The target was leucyl/phenylalanyl-tRNA--protein transferase.

Target sequence: MVFKLDDQTIVFPAPDLADPDGLLAIGGDLRPERLILAYKNGIFPWFSEGDPICWYAPAERCVIFPENVKVSKSMDRIFKLKLFEITYDQAFKEVVENCAIINRKEQDGTWITKEMQTAYLDLHQRGHAHSVEVWQDGLLVGGLYGVQINQVFCGESMFSKASNASKAALIWLCRYKDFNVIDCQLPNNHLMSLGAEMISNGRYLNLLKTN

Starting nanobody, numbered sequentially along the chain: EVQLVESGGGLVQPGGSLRLSCAASGRTFDIERMAWYRQAPGKGRELVAGITRFGGTNYADSVKGRFTISRDNAKNTLYLQMNSLRPEDTAVYYCVAKRFLLPMHPQTPDSNYGYWGQGTLVTVSS

Predicted complex (target, then binder):
């Protein structure tokens, strides 16, 4: 059963009431308090322009434990040779914009709508959202952004304009920030090749609580 | 991955109706929107109608009020009800599905997430 949120109260149903595909609720808004409450409870927004806001809490969560990230010989060489300059929180707006528009050939809607971009910029200005930037020859060629809850980095999206740039951002995040776990939300082959694994939502929620 | 199979095309007189169907199979859980495009002889492809997961619709101006797009998510099937057909509606009609971009999947300039069916011919002539 999919729950309908209203605009007046900031609450969520219990995450374990989600449908088998992880859909928990629709509606509500993207105000900072609701977004933070969502992430604290293992809930994330994932929807298209033209749809209501959709809130997901999958029964299993895709995560990377930083100590288990897989770094190939070629990626290790990229870091040793400093082929990229990598920064944190230097260009959050540009990272989000690149994630939203990099593949817009058909002018189809995107799940990273203007409302989402505005909401996550607000979270960044409040100190809750962070970005990794990958630079090559002074150009932004990759990056990722997400929301920090305690020692968890809740990954949202990433982009790559140069080979290996998004991989470099993710490995850098694992190596040089002190997060206990990188939340990747849903599985994909790219993440699994980097050492991502599936854990239960119950275990994930315990990780969110740990300082 | 995703396979799309259109059906329901054919020959119809002006003012008539047809209903197109498109069955989606394979990995469908992350299909974010579906659409009908058409291509008339000697012309480019154009969007006819689109529909999102929760039923948000958009239509080309040329078909507004005459065509209705709908989607049955349980059957993974897309429909186009075409009424008051005109000769200028003659075209090959294509079903298109577009996936969500998964969280933390790298987006690149070369990414392709649109899938097309083989098309079904609609001919409107007296």
């Amino acid at each position: 059963m999919v729950f309908k949120l209203d605009d007046q109260t900031i609450v969520f149903p219990a995450p374990d009431l989600a449908d088998p595909d992880g859909l928990l609720a629709i509606g509500g808004d993207l105000r900072p308090e609701r977004l933070i409450l969502a992430y604290k409870n293992g809930i994330f927004p994932w929807f298209s322009e033209g749809d209501p806001i959709c809130w997901y809490a999958p029964a299993e969560r895709c995560v990377i434990f930083p100590e288990n990230v897989k770094v190939s010989k070629s990626m290790d060489r990229i870091f040793k040779l400093k082929l990229f300059e990598i920064t944190y929180d230097q260009a959050f707006k540009e990272v989000v914009e690149n994630c939203a528009i990099i593949n817009r050939k058909e002018q189809d809607g995107t799940w990273i709508t203007k409302e989402m971009q505005t909401a996550y910029l607000d979270l960044h200005q409040r100190g809750h959202a962070h970005s990794v930037e990958v630079w090559q020859d002074g150009l932004l060629v990759g990056g990722l952004y997400g929301v920090q809850i305690n020692q968890v980095f809740c990954g949202e999206s990433m982009f790559s304009k140069a080979s290996n740039a998004s991989k470099a951002a993710l490995i850098w995040l694992c190596r040089y920030k002190d997060f206990n776990v990188i939340d990747c939300q849903l599985p994909n082959n790219h993440l699994m090749s980097l050492g991502a694994e599936m854990i239960s939502n119950g275990r994930y929620l315990n990780l969110l609580k740990t300082n | 991955e995703v396979q799309l199979v259109e059906s329901g095309g054919g020959l119809v007189q002006p003012g008539g109706s047809l209903r197109l169907s498109c069955a989606a199979s394979g990995r469908t859980f992350d299909i974010e929107r579906m659409a009908w495009y058409r291509q008339a002889p000697g012309k480019g492809r154009e969007l006819v109608a689109g529909i999102t997961r929760f039923g948000g619709t958009n239509y080309a101006d040329s078909v507004k009020g005459r065509f209705t797009i709908s989607r049955d998510n349980a059957k993974n099937t897309l429909y186009l009800q075409m009424n008051s057909l005109r000769p200028e509606d003659t075209a090959v009609y294509y079903c298109v599905a577009k996936r969500f971009l998964l969280p933390m999947h790298p987006q690149t300039p070369d990414s392709n997430y649109g899938y097309w069916g083989q098309g079904t011919l609609v001919t409107v002539s007296s």

All structures were computed, and statements about binding rest on scoring their interfaces, not on measurement.

The first variant carried G56R in CDR2 and scored about level with its parent, the starting nanobody. Gly56 had only grazed target Gly50 and Asp51, whereas arginine hydrogen-bonded to the Gly50 backbone and formed a salt bridge with Asp51. Hydrogen bonds from binder Thr52 to target Asp51 and from binder Ser111 to target Asn103 disappeared, possibly offsetting the gain. The substitution was not kept.

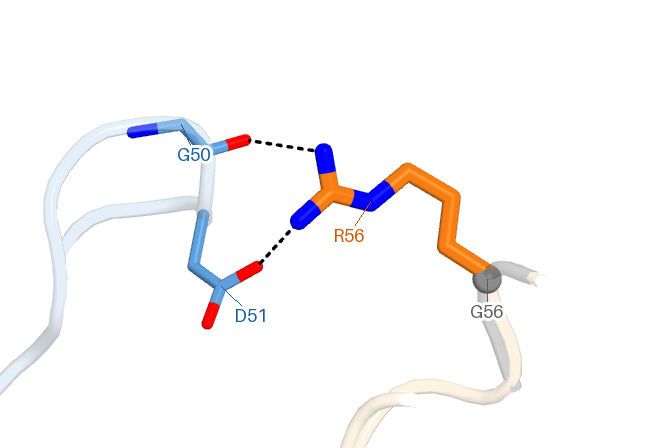
G56R beside target Gly50 and Asp51, with the old side chain overlaid in gray, the new one in orange and target residues in blue. Throughout, dashed lines are the polar contacts of just the one model drawn; the discussion ignores those that don't recur across predictions.

P103A and Y113A, both in CDR3, were predicted to impair binding severely. Binder Pro103 had rested against target Trp46, Gln185 and Leu186, while Tyr113 had no consistent partner. The variant could not be placed reliably on the target. Removing the proline ring may have cost both packing and loop rigidity, although an effect of losing the tyrosine could not be excluded.

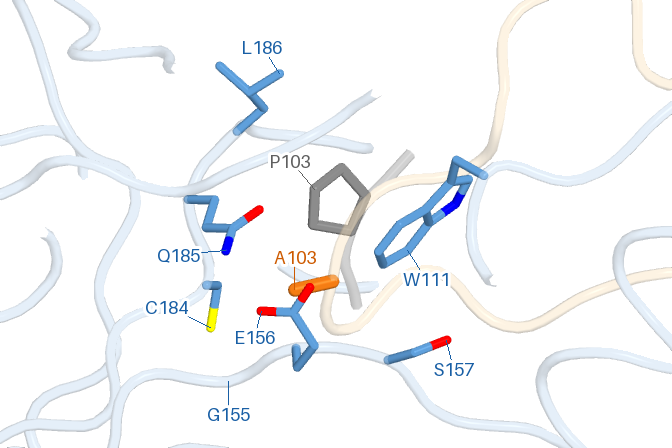
P103A with target Trp111, Glu156, Gln185 and Leu186.

With R33N in CDR1 and M104Y in CDR3, predicted affinity fell. In the parent, Arg33 hydrogen-bonded to the backbone of target Glu49, and Met104 lay among target residues Gly155 to Met158, Cys184 and Leu191. Asparagine may have been too short for the first contact, or tyrosine too bulky for the second, but the modelled complex was too uncertain to tell.

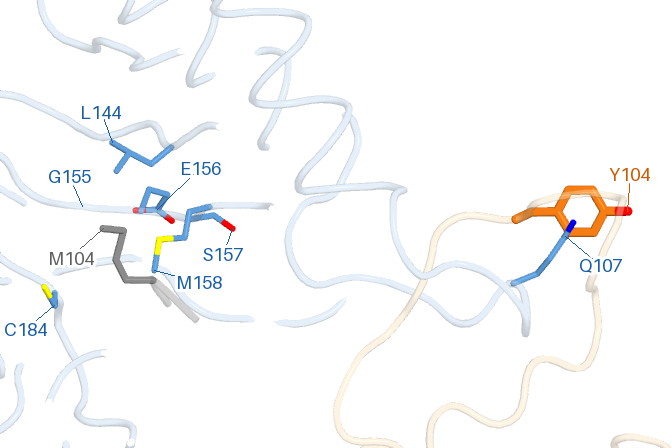
M104Y, laid onto the parent's pose, near target Leu144, Gly155, Met158 and Cys184.

A variant combining E32Q in CDR1 with P106Y in CDR3 scored below the parent. Binder Glu32 had hydrogen-bonded to target Ser48, and Pro106 had sat against target Met158 and His190. No dependable binding geometry emerged, so a poor fit of the large aromatic ring in the proline's place remained an inference.

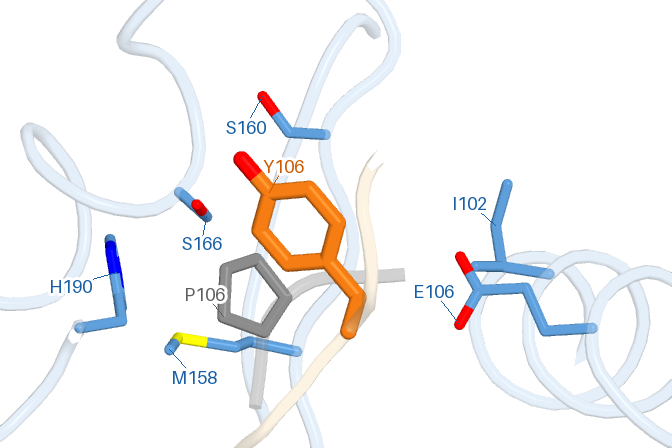
P106Y with target Met158, Ser160, Ser166 and His190.

The CDR3 pair K98W and M104I was expected to give a much weaker binder. Tryptophan could not retain the salt bridge from Lys98 to target Asp108, and β-branched isoleucine may have fitted poorly where flexible methionine had reached target Cys184 and Leu191. The new contacts could not be established, and either substitution might have been responsible.

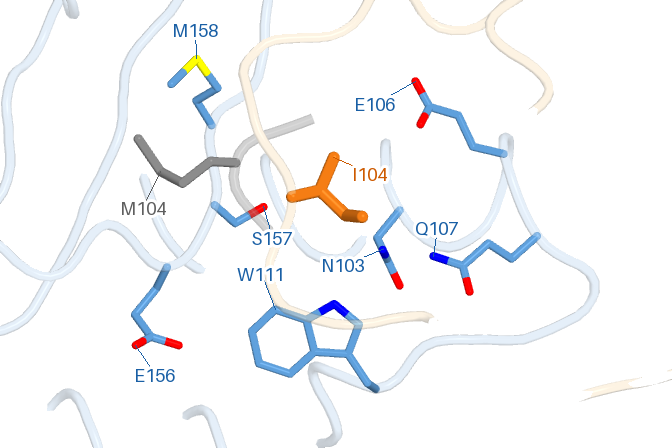
M104I near target Trp111, Glu156, Ser157 and Met158.

When E32A in CDR1 was combined with L101P in CDR3, predicted affinity rose. Ala32 gave up the hydrogen bond to target Ser48. Pro101 kept the leucine's backbone hydrogen bonds to target Trp46 and Trp111 and its packing against Trp111, and it added contact with target Asn103. Elsewhere, binder Asp30 met Trp46, while Thr52 and Ser111 lost their hydrogen bonds. Proline may have stiffened the loop in its bound shape, although neither substitution was tested alone. This variant became the parent.

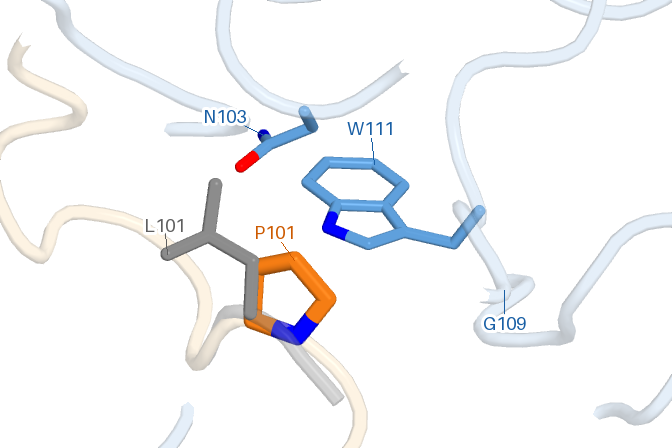
L101P with target Asn103, Gly109 and Trp111.

F29Y in CDR1 together with P103K scored below the new parent. Phe29 had touched target Asp21, Trp46 and Leu186, of which tyrosine retained only Asp21. Lys103 left Leu186 but gained a salt bridge with target Glu156 and hydrogen bonds to target Gln185 and the Pro45 backbone. Meanwhile, binder Met104 lost its contacts with Glu156 and Met158. The new polar bonds perhaps failed to repay that disturbance and the cost of placing a charge among aromatic residues.

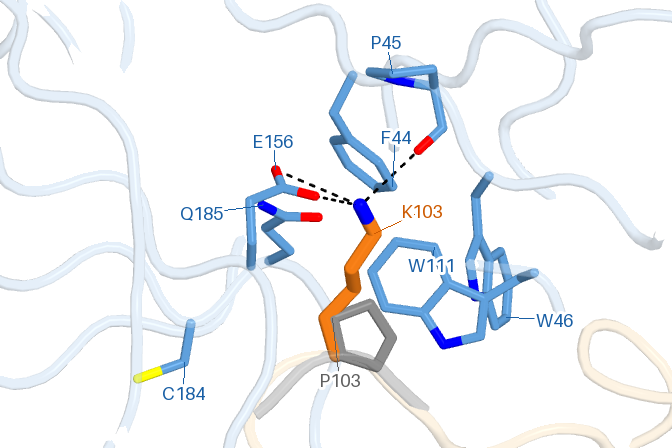
P103K among target Phe44, Pro45, Trp46, Glu156 and Gln185.

Introducing R53V in CDR2 along with P106L made predicted affinity fall sharply. Valine could not reproduce the hydrogen bond from Arg53 to target Tyr56, and leucine replaced a compact ring that had fitted against target Met158, Ser166 and His190. Either loss could have mattered, and the variant's position on the target was unresolved.

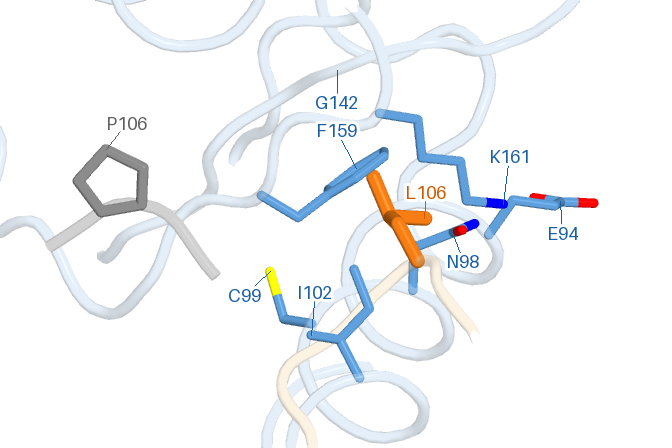
P106L, laid onto the parent's pose, with target Cys99, Ile102, Phe159 and Lys161.

The single substitution P103Y was predicted to impair binding greatly. It yielded no trustworthy model of the complex, but it isolated the importance of this position. The space beside target Trp46, Gln185 and Leu186 probably suited a small ring, and the loop may also have relied on proline's restricted backbone.

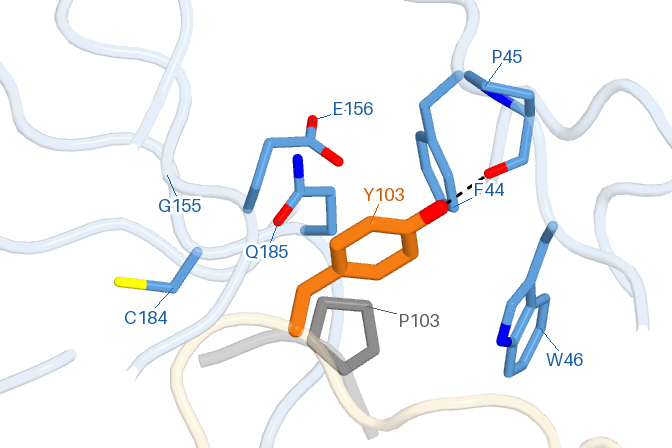
P103Y with target Phe44, Trp46, Glu156 and Gln185.

The variant bearing F100L alone, in CDR3, was expected to be a stronger binder. In the parent, Phe100 contacted target Trp46 and Ser48; leucine kept both and also reached Phe47 and Trp111. Binder Thr52 and the Phe54 backbone gained hydrogen bonds to target Asp51, although binder Met104 and Gln107 lost some contacts. A smaller, nonplanar hydrophobic side chain seemed to settle better into this aromatic patch, and F100L was carried forward.

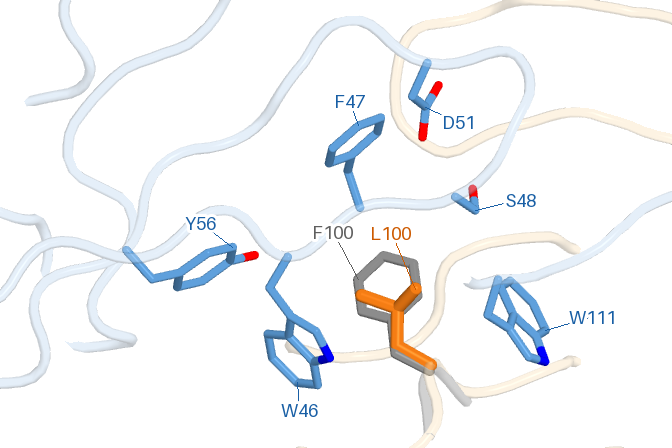
F100L beside target Trp46, Phe47, Ser48 and Trp111.

Replacing two CDR3 prolines through P101V and P103L lowered predicted affinity. Val101 preserved the contacts with target Trp46 and Trp111, and Leu103 added packing against target Phe44 and Trp111 and a backbone hydrogen bond to Asn188. However, binder Leu102 lost contact with Trp46, and binder Gln107 lost its bond to the backbone of target Cys99. Extra contacts at one position may not have compensated for a more flexible, slightly rearranged loop.

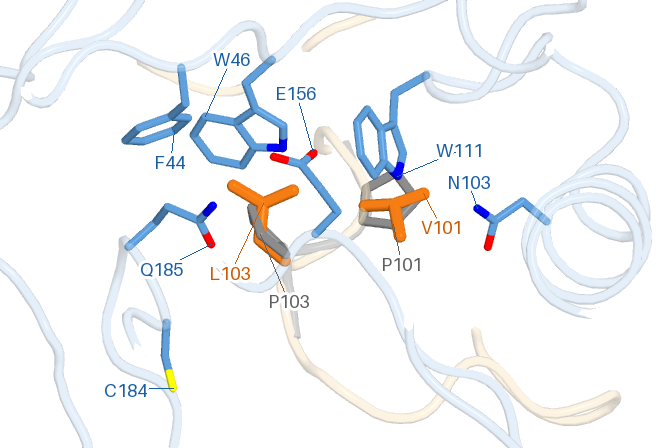
P103L and P101V with target Phe44, Trp46, Trp111 and Gln185.

F29N with P106Q also scored below the parent. Asn29 lost the phenylalanine's packing against target Trp46 and scarcely reached Asp21. Gln106 hydrogen-bonded to target Ser166 and His190 but no longer touched Met158, and binder Met104 lost contact with target Leu191. Despite gains elsewhere, including a salt bridge from binder Arg53 to Asp21, trading hydrophobic packing for polar bonds appeared unfavorable here.

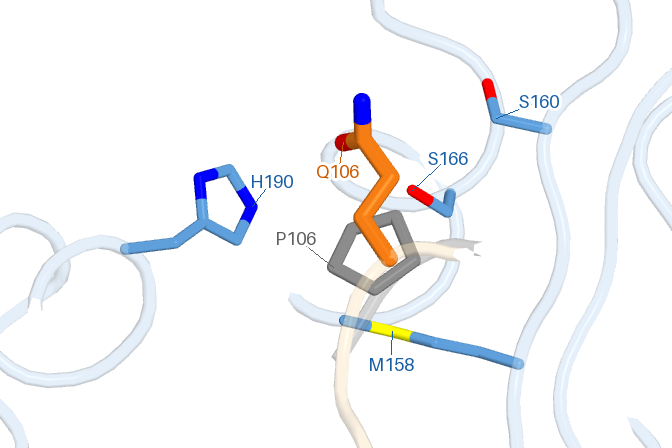
P106Q among target Met158, Ser160, Ser166 and His190.

For L100N combined with P103E, predicted affinity fell steeply. Both substitutions put polar groups where nonpolar side chains had met target Trp46 and its neighbors, and glutamate might also have been repelled by target Glu156. These explanations rested on the parent's structure, because the variant had no well-defined binding mode.

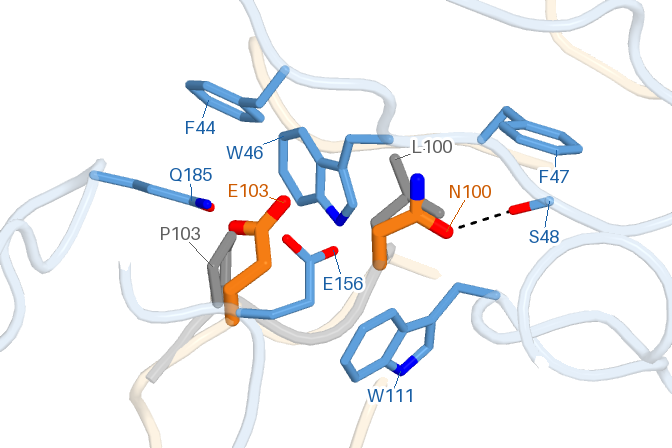
P103E and L100N near target Trp46, Phe47, Trp111 and Glu156.

G56R, now made in the parent containing Leu100, left predicted affinity essentially unchanged. Where glycine had made no lasting contact, arginine lay against target Gly50 and paired with Asp51, while binder Thr52 and Phe54 lost their hydrogen bonds to that aspartate. One way of engaging Asp51 apparently replaced another, and Gly56 was retained.

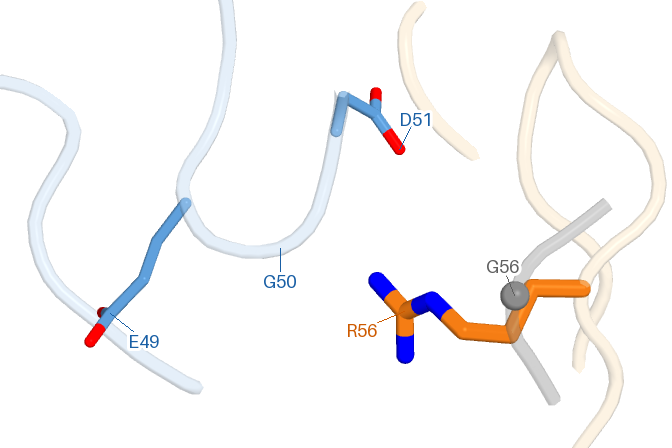
G56R beside target Glu49, Gly50 and Asp51.

The CDR3 substitutions P103G and H105T were expected to produce a weaker binder. Glycine only brushed the target where proline had packed against Trp46 and Gln185. Thr105 hydrogen-bonded to target Asn188, which histidine had simply touched, but the binder lost hydrogen bonds to target Asp51 and Cys99. The result again fitted a need for proline's shape and rigidity, without isolating that effect.

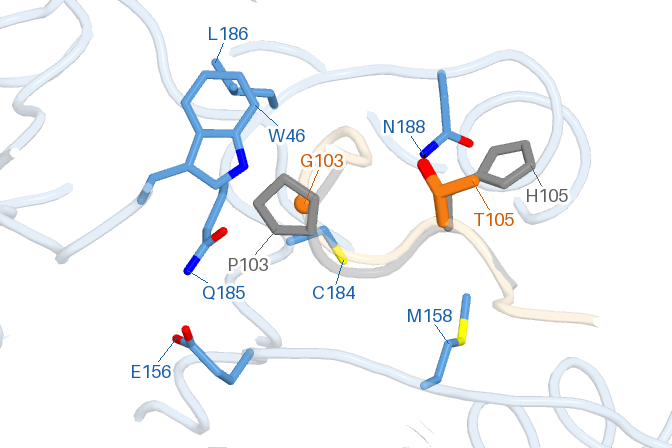
P103G and H105T with target Trp46, Gln185, Leu186 and Asn188.

On its own, M104K scored far below the parent. Methionine had lain along target Gly155 to Ser157 and against Cys184 and Leu191. Lysine is similarly long and flexible, so the likely problem was burying its charge in a site suited to a nonpolar group, although the prediction did not settle where it would sit.

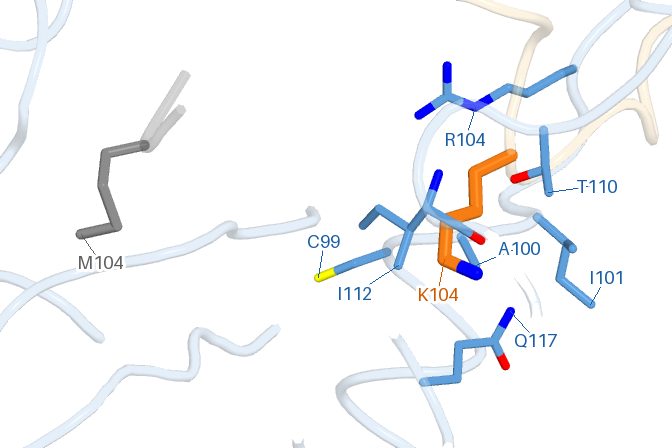
M104K, laid onto the parent's pose, with target Cys99, Ile101, Arg104 and Ile112.

D30M in CDR1 and R99Y in CDR3 were together predicted to impair binding. Met30 made only marginal contact with target Trp46, against which aspartate had rested, and neither residue at binder position 99 engaged the target consistently. Binder Gln107 gained packing but lost hydrogen bonds to target Cys99 and Ser157. The direct contacts explained little, leaving an indirect effect on loop shape as a possibility.

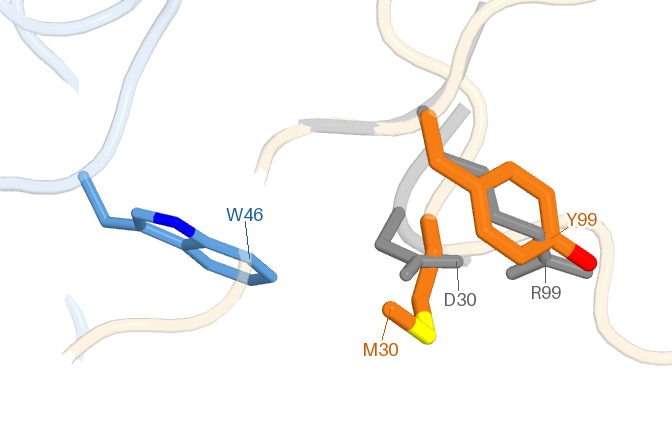
D30M and R99Y with target Trp46.

The variant with H105E and G114Y, both in CDR3, scored above the parent. Glu105 only skimmed target Met158 and Asn188, giving up the histidine's packing against the latter. Tyr114 hydrogen-bonded to target Asp108, where glycine had offered no stable contact. Further hydrogen bonds linked binder Lys98, Gln107 and Thr108 to target Gly109, Met158 and Asn103, respectively, while binder Met104 and Pro106 lost a little packing. The added bonds plausibly accounted for the gain, but the two substitutions were not separated. Both were kept.

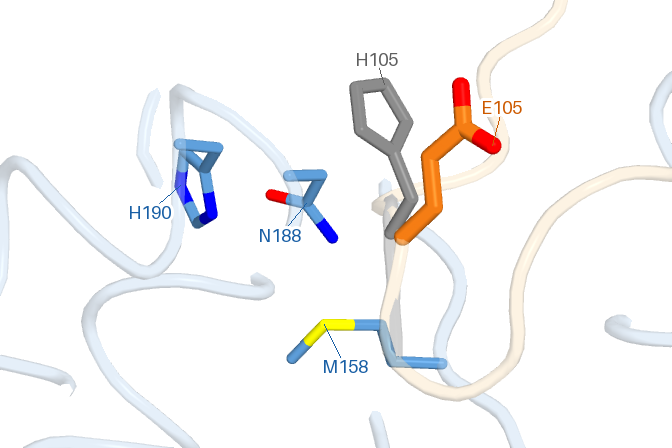
H105E near target Met158, Asn188 and His190.

The best design thus carried E32A, F100L, L101P, H105E and G114Y, and it was expected to be a much stronger binder than the starting nanobody. Its interface was modelled with confidence.

Final sequence: EVQLVESGGGLVQPGGSLRLSCAASGRTFDIARMAWYRQAPGKGRELVAGITRFGGTNYADSVKGRFTISRDNAKNTLYLQMNSLRPEDTAVYYCVAKRLPLPMEPQTPDSNYYYWGQGTLVTVSS

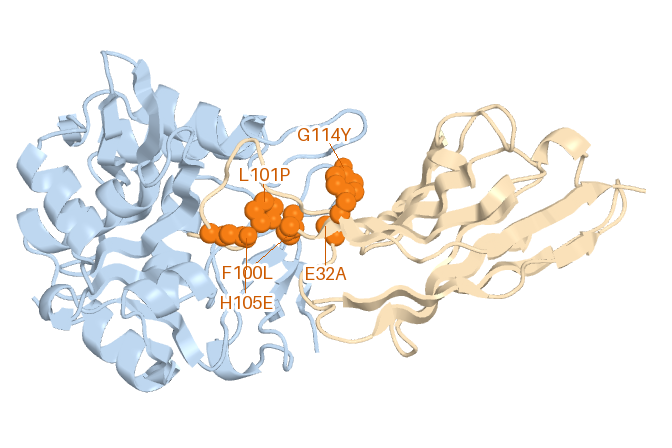
The whole final complex, with the target in pale blue, the binder in pale orange and side chains that differ from the start as orange spheres.

Overall, the predictions favored an interface carried by a compact, largely nonpolar stretch of CDR3. Leucine was preferred to phenylalanine at binder position 100, against target Trp46, Phe47 and Trp111. Proline was favored at 103, beside target Trp46 and Gln185, and unbranched, uncharged methionine at 104, against target Cys184 and Leu191. Prolines at 101 and 106 were also favored, though only on the evidence of paired substitutions.

Around this core, the best model used binder Phe29 and Phe54 for packing, Lys98 and Tyr114 to engage target Asp108, and Arg33, Arg53 and Gln107 for hydrogen bonds; their individual contributions were not established. Arginine at 56 brought no predicted benefit. The predictions argued against any tested replacement of Pro103, Met104 or Pro106, against burying charge in the core, and against adding contacts at the expense of those made by neighboring loop residues.